Designing a nanobody against the archaeal UPF0235 protein DWC01_06630

A loop tryptophan, flanked by a lysine and an arginine, is the most distinctive residue of this site on the target, the archaeal UPF0235 protein DWC01_06630.

Target sequence: MDLGRCLTSTLDGAVVLDVEVQPGSTRQGVTGYNKWRSRLCVAVRVEAKQGQANQALVHVLAAQFGIKVAQIEVSTGHRSKQKSLRITASTHTELLERMRVLVEAVQ

Starting nanobody: QLQLVESGGGLVQAGGSLRLSCTASGSPNRIGWFRQGPGKEREFVAVINVDDGREYYVDSVKGRFTISRDNAKNTLYLQMNSLKSEDTAVYYCAAIFSSRNDEDYWGKGTRVTVSS

Folding the sequences together gives this model.
Amino acid sequence: MDLGRCLTSTLDGAVVLDVEVQPGSTRQGVTGYNKWRSRLCVAVRVEAKQGQANQALVHVLAAQFGIKVAQIEVSTGHRSKQKSLRITASTHTELLERMRVLVEAVQ
Amino acid sequence: QLQLVESGGGLVQAGGSLRLSCTASGSPNRIGWFRQGPGKEREFVAVINVDDGREYYVDSVKGRFTISRDNAKNTLYLQMNSLKSEDTAVYYCAAIFSSRNDEDYWGKGTRVTVSS
Repeated sequence: MDLGRCLTSTLDGAVVLDVEVQPGSTRQGVTGYNKWRSRLCVAVRVEAKQGQANQALVHVLAAQFGIKVAQIEVSTGHRSKQKSLRITASTHTELLERMRVLVEAVQ
Repeated sequence: QLQLVESGGGLVQAGGSLRLSCTASGSPNRIGWFRQGPGKEREFVAVINVDDGREYYVDSVKGRFTISRDNAKNTLYLQMNSLKSEDTAVYYCAAIFSSRNDEDYWGKGTRVTVSS
């Protein structure tokens, strides 16, 4: 599966995950994968204002990946639907497998 | 300015083939095709990631459509084989030039009509 293009390993052992976020949704969580942008699609229920979407995104993904909120943070795109997250709790392989399960569950 | 110009659309019978072209004026990070059929939303068709040459397709066109690129001419192609009436659409060339993959540029489109 081609999900690996949204994950990049860093030299210091973290993984960067590229996402596309839909705020103000009736759904919350991973909703699919955008092949055009190579980004994991994530919906959050909160509206996109005053950083609420970033906080919700971090909490939703921490829960779905089974990691602590402190181990995931928005690293770029704080004011954009196109965001990157830095994750320090999991390997590239572990995150890729978890993402495959999540994407398949919503297809 | 960054420009994308499509060509090669037309009328073709079901089961036939058609080749679309798109000339780009810049150096995209990603370049590909979308289409919009009658009464439908615009949908992703195919993309090539320029840095590693990897290709991705919507499932409905896998095995029938091939995306390719001629770097010397800065031209993108979509070879469409085994065409079906549901492939009838306006086909748009699209590109992302930013390394952050955050801003889309679009051509004006080329019309493909597949008759049964």

Every structure and outcome here is computed rather than measured. Numbering runs sequentially along each chain and follows no antibody scheme.

At the start, binder Phe34, Phe44, Val47, Ala94 and Ile96 surround target Trp36, while binder Asp104 hydrogen-bonds to it and forms a salt bridge with target Arg37. Each design is built on and compared with the template, the best design so far.

1. Problem: Would Asn49Arg make the binder better? Solution: Probably not; it looks worse, and the template stays. Asn49 only grazes target Arg5. The arginine gains a hydrogen bond to target Ser38 but brings its positive charge near Arg5, and in this setting the repulsion may outweigh the bond.

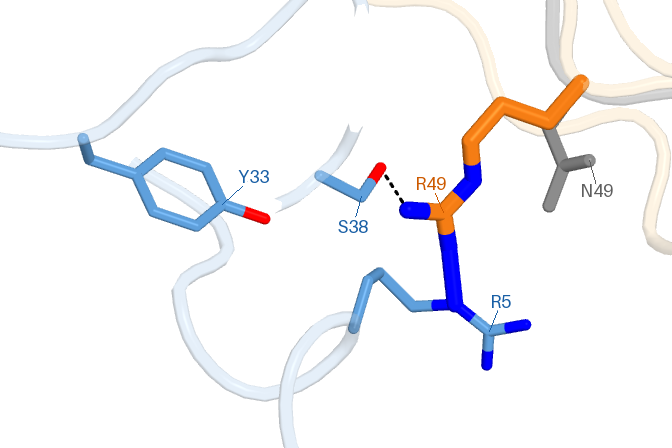
Asn49Arg near target Arg5 and Ser38, with the old side chain gray, the new one orange and target residues blue. Throughout, dashed lines are the polar contacts of just the one model drawn; the text goes by what most predictions agree on, which may be fewer bonds.

2. Problem: If Asn49Arg/Arg100Tyr/Asn101Asp goes into the binder, is the complex more or less stable? Solution: It is predicted to be more stable, and this becomes the template. Arg100 makes a backbone hydrogen bond to target Arg39. Tyr100 instead lies against target Thr76, Gln82 and Lys83, with a hydrogen bond to Ser84 and a backbone bond to Ser80. Binder Asp102 now engages target Ser80 and Lys81, position 101 keeps its backbone bond to target Arg37, and Arg49 hardly reaches target Arg5, which loses its salt bridge with binder Asp52. A neutral ring and a less positive loop plausibly suit this basic surface, though neither is isolated here.

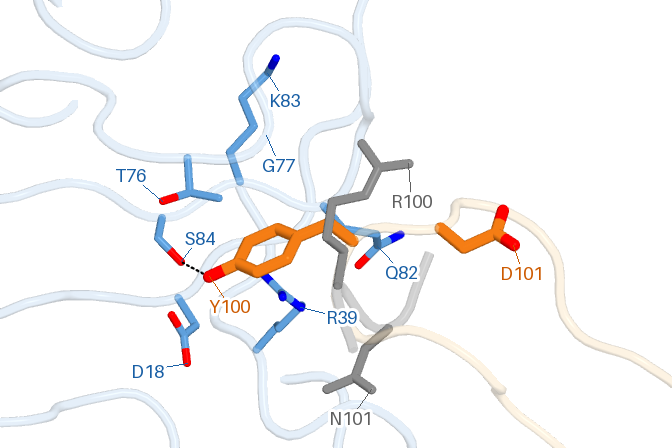
Arg100Tyr/Asn101Asp near target Arg39, Gln82 and Ser84, with the old binder laid onto the new pose.

3. Problem: How does predicted affinity change with Ser99Pro? Solution: Predicted affinity rises, and the proline is kept. Both residues make a backbone hydrogen bond to target Arg39, so contacts do not explain the gain. Proline may stiffen the loop in a useful shape.

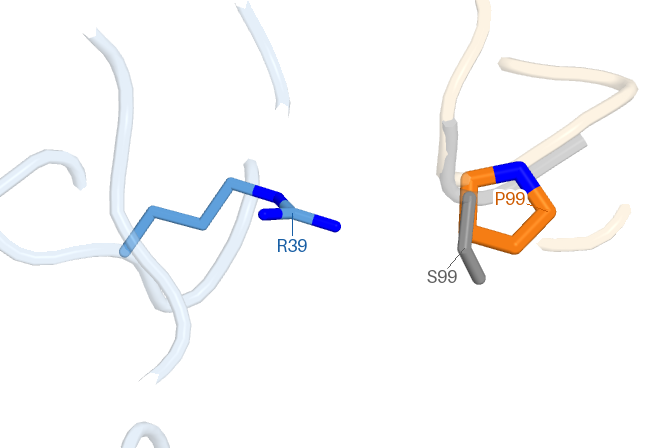
Ser99Pro beside target Arg39.

4. Problem: Suppose we introduce Arg54Glu/Ala94Met/Pro99Trp/Glu103Gln; what happens to binding? Solution: Predicted binding decreases sharply, so the template stands. Glu54 turns a like-charge approach to target Arg5 into a salt bridge, Met94 still meets target Trp36, and Trp99 adds packing against target Asp18, Arg37 and Arg39. However, position 103 loses its backbone bond to Arg37, binder Asp104 loses its bond to Trp36, and binder Tyr100 and Asp102 release target Gln82. The added bulk may displace the loop.

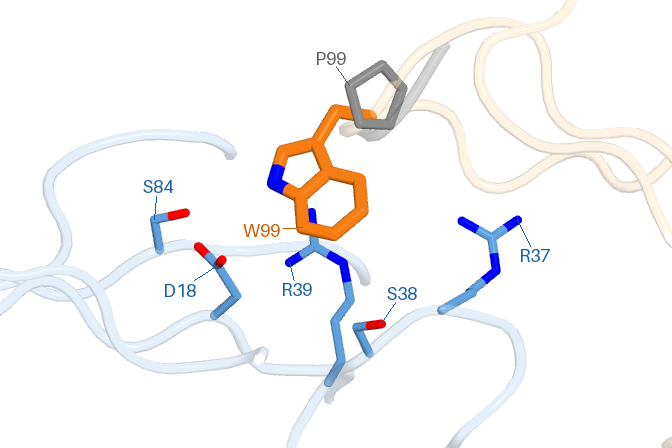
Pro99Trp near target Asp18, Arg37 and Arg39.

5. Problem: Would Ala94Gly/Asp101Thr/Asp104Phe improve the binder? Solution: Probably not; it looks far worse and is dropped. In the template, these three residues hold target Trp36 and Arg37, but the new design cannot be placed reliably. Phenylalanine can supply neither the hydrogen bond nor the salt bridge of Asp104, which is one possible cause.

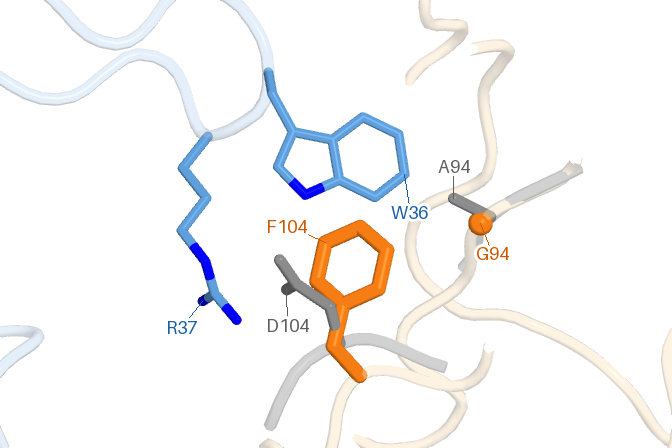
Ala94Gly/Asp104Phe near target Trp36 and Arg37, with the variant laid onto the earlier design's pose.

6. Problem: With Pro28Val/Arg54Ser/Phe97Val, is the complex more or less stable? Solution: The modelled complex is more stable, and all three substitutions carry forward. Ser54 hydrogen-bonds to target Arg5 where Arg54 presents a like charge. Binder Arg49 gains a salt bridge to target Asp2 and comes against Arg5, while binder Tyr56 loses its packing there. Relieving repulsion at 54 may help, but positions 28 and 97, with no lasting target contact before or after, could act indirectly.

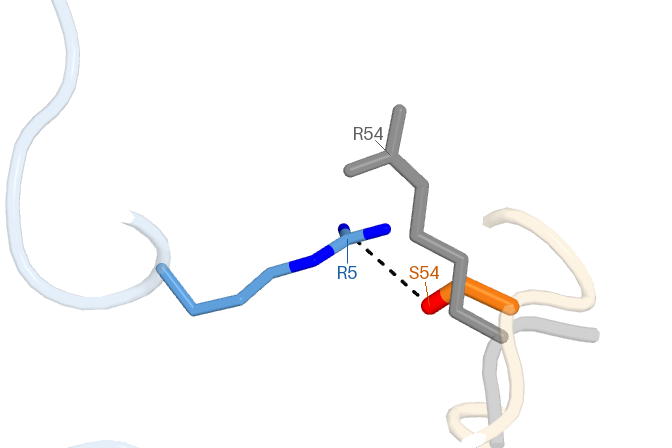
Arg54Ser beside target Arg5.

7. Problem: What does Asn29Tyr/Arg30Ala/Ile31Met/Ser98Gly do to predicted affinity? Solution: Predicted affinity rises, giving a new template. Ala30 gives up the arginine's contacts with target Trp36, Arg37 and Ser38 and only brushes Trp36, as position 31 continues to do. Gly98 skims Arg37, position 29 stays off the target, and binder Arg49 loses its salt bridge and hydrogen bond. These changes, mostly losses, leave the improvement unexplained.

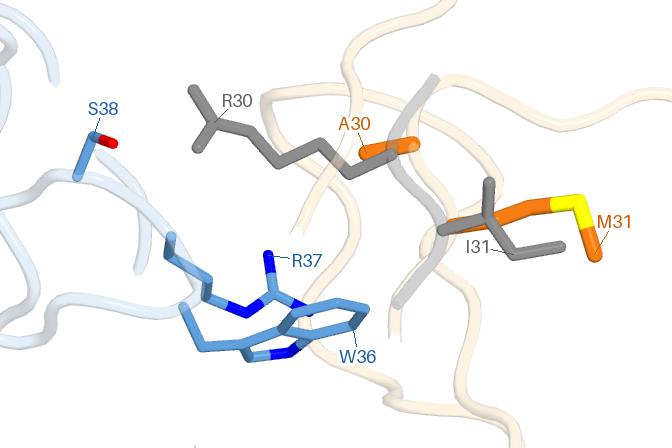
Arg30Ala/Ile31Met near target Trp36, Arg37 and Ser38.

8. Problem: If we introduce Pro99Gln/Tyr100Ser/Asp104Phe, what happens to binding? Solution: Binding is expected to decrease greatly, and the template stays. No dependable arrangement of the complex emerges. Besides replacing the proline next to target Arg39, the design removes both the ring lying on target Thr76 and Gln82 and the acid paired with target Arg37, probably undermining two anchors at once.

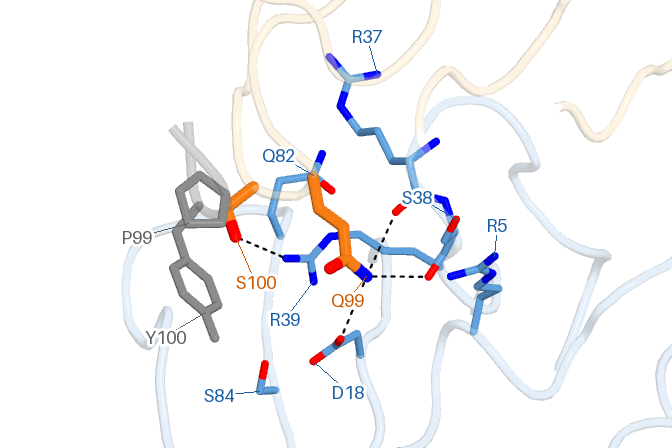
Pro99Gln/Tyr100Ser near target Arg39, Gln82 and Ser84.

9. Problem: Would Glu55Asp/Pro99Leu/Tyr100Phe/Asp102Lys make a better binder? Solution: Probably not; it looks much worse and is set aside. Asp55 gains a backbone bond to target Arg5, but Leu99 loses the one to target Arg39. Phe100 and Lys102 make only glancing contacts, forfeiting hydrogen bonds to target Ser80, Lys81 and Ser84. The missing hydroxyl and a positive charge facing a basic surface may both contribute.

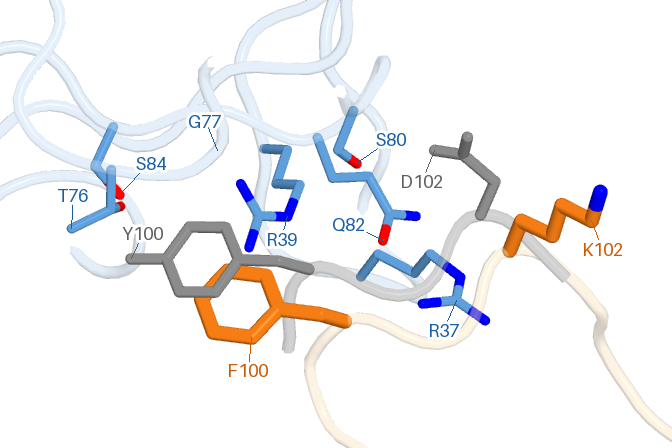
Tyr100Phe/Asp102Lys near target Arg37, Ser80 and Ser84.

10. Problem: Does Ala95Tyr/Ile96Trp/Tyr100Leu leave the complex more or less stable? Solution: It is computed to be far less stable, so nothing is kept. Positions 95 and 96 retain their partners, and binder Tyr56 trades packing on target Lys35 for a hydrogen bond to target Arg5. Leu100 holds target Ser80 and Gln82 but loses Thr76, Lys83 and Ser84, suggesting that leucine covers this patch poorly.

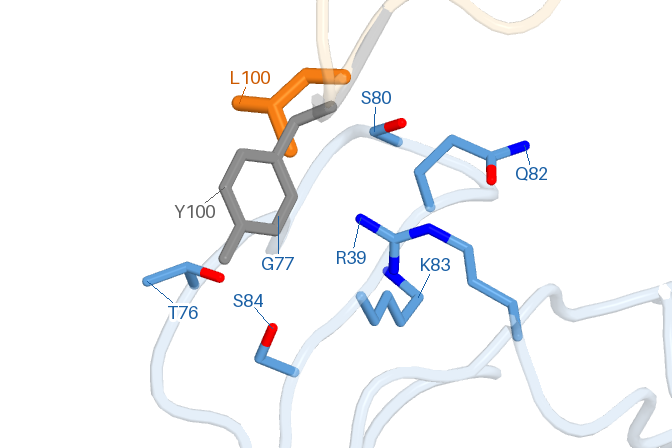
Tyr100Leu near target Thr76, Gln82 and Ser84.

11. Problem: How does predicted affinity respond to Arg49Thr/Ile96Val/Gly98Ser? Solution: Predicted affinity falls steeply, and the template remains. Val96, like isoleucine, rests against target Trp36 and Arg37, while positions 49 and 98 still just graze the target. The contacts do not account for so large a fall.

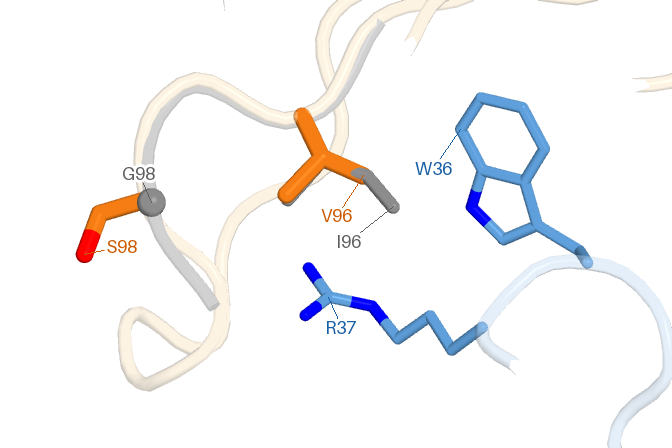
Ile96Val/Gly98Ser near target Trp36 and Arg37.

12. Problem: Suppose Asp101Ser goes in; what happens to binding? Solution: Predicted binding stays about the same, and the template keeps Asp101. Either residue bonds to target Arg37 through the backbone, so the negative charge here seems dispensable.

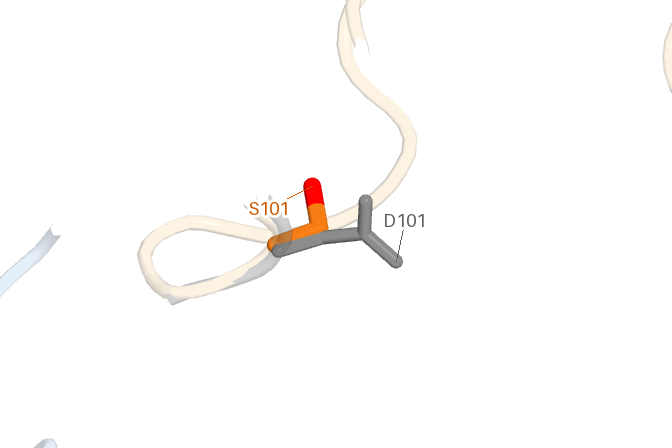
Asp101Ser, with no target residue close enough to draw.

13. Problem: Would Tyr100Gly make the binder better? Solution: Probably not; it looks far worse, and tyrosine stays. The backbone bond to target Ser80 survives, but packing against target Thr76, Gln82, Lys83 and Ser84 vanishes, along with the Ser84 hydrogen bond. This single substitution isolates the value of the tyrosine side chain.

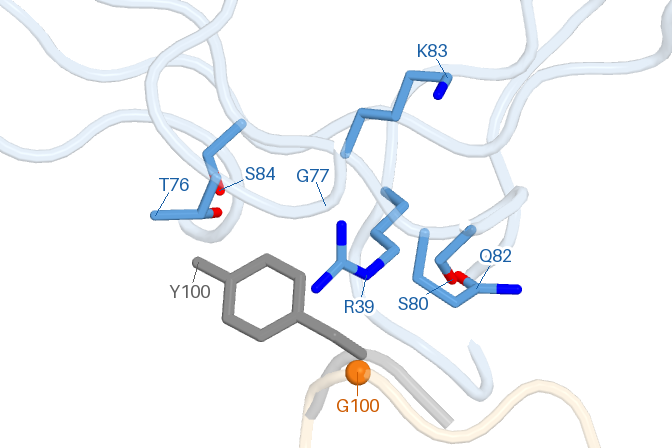
Tyr100Gly near target Thr76, Gln82, Lys83 and Ser84.

14. Problem: With Glu55Arg, is the complex more or less stable? Solution: It is predicted to be about equally stable, so Glu55 remains. Glutamate scarcely reaches target Arg5, and arginine finds no steady partner, which probably explains why reversing the charge matters little. Binder Tyr56 again swaps target Lys35 for a hydrogen bond to Arg5.

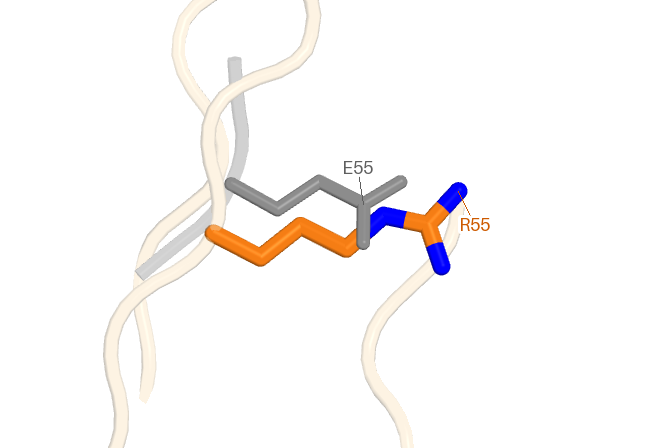
Glu55Arg, with no target residue near enough to show.

15. Problem: What change in predicted affinity follows Val47Ile/Ile96Val/Asp101Asn/Asp104Tyr? Solution: Predicted affinity falls a long way, and the design is discarded. All four template residues contact target Trp36 or Arg37, and their replacements yield no trustworthy pose. Losing Asp104 is again a suspect, though altered packing around the tryptophan could also matter.

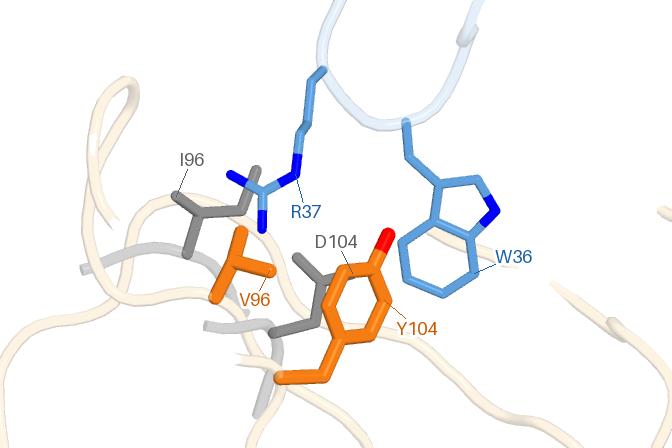
Ile96Val/Asp104Tyr near target Trp36 and Arg37.

16. Problem: If we introduce Ser54Val, what happens to binding? Solution: Modelled binding stays put, and Ser54 is retained. In this template the serine only brushes target Arg5, and valine makes no lasting contact, so there appears to be little to lose.

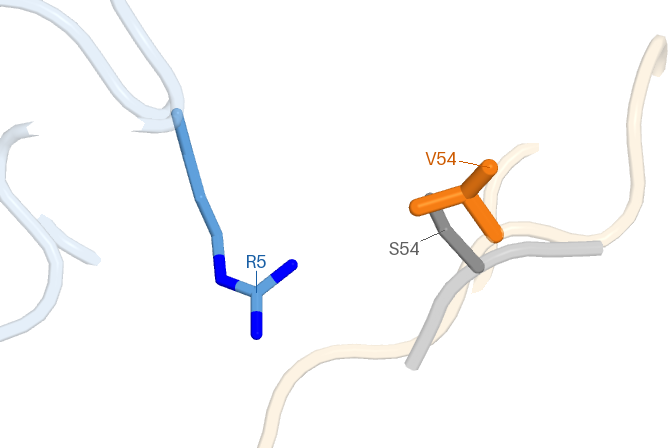
Ser54Val beside target Arg5.

17. Problem: Would Tyr56Leu/Tyr100Arg/Asp104Trp improve the binder? Solution: Probably not; it looks far worse, and the template stands. Tyr56 normally lies against target Asp2, Arg5 and Lys35, Tyr100 covers the patch around target Ser84, and Asp104 holds target Trp36 and Arg37. With all three replaced, the binder has no reliable placement, and the blame cannot be divided.

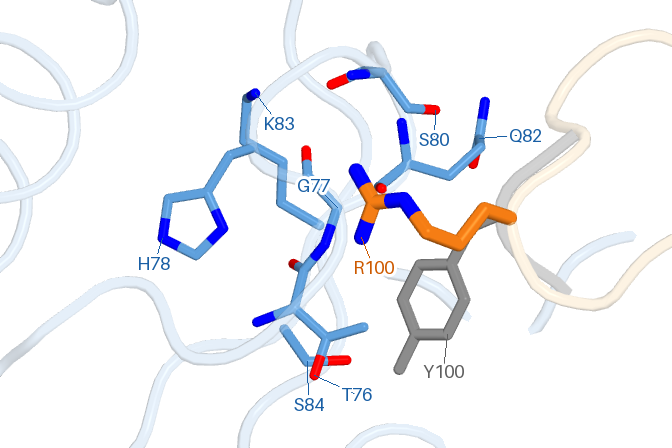
Tyr100Arg near target Thr76, Gln82 and Ser84, with the variant laid onto the earlier design's pose.

The best overall is design 7, which accumulates the substitutions of designs 2, 3, 6 and 7 and is predicted to be far better than the start, with a confidently modelled interface.

Final sequence: QLQLVESGGGLVQAGGSLRLSCTASGSVYAMGWFRQGPGKEREFVAVIRVDDGSEYYVDSVKGRFTISRDNAKNTLYLQMNSLKSEDTAVYYCAAIVGPYDDEDYWGKGTRVTVSS

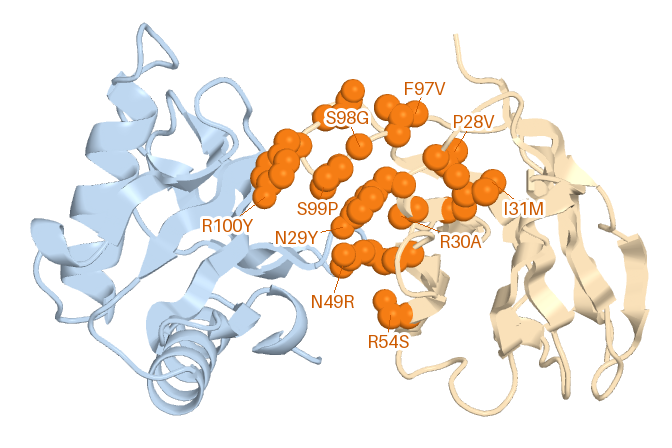
The final complex, with the target pale blue, the binder pale orange and side chains that differ from the start as orange spheres.

What, then, does this target want? The predictions favor a hydrophobic cradle for target Trp36, formed by binder Phe34, Phe44, Val47, Ala94 and Ile96, with Asp104 bonding to Trp36 and pairing with target Arg37. They favor tyrosine at binder position 100, for both packing and a hydrogen bond to target Ser84, supported by Pro99 and by Asp102 against target Ser80 and Lys81. Backbone bonds tie this binder loop to target Arg37 and Arg39, while binder positions 54, 55 and 101 tolerate some change.

The predictions argue against replacing Tyr100, and against aromatic residues at 104, although those appear only alongside other substitutions. They also suggest caution with added bulk in the cradle and with positive charge close to target Arg5.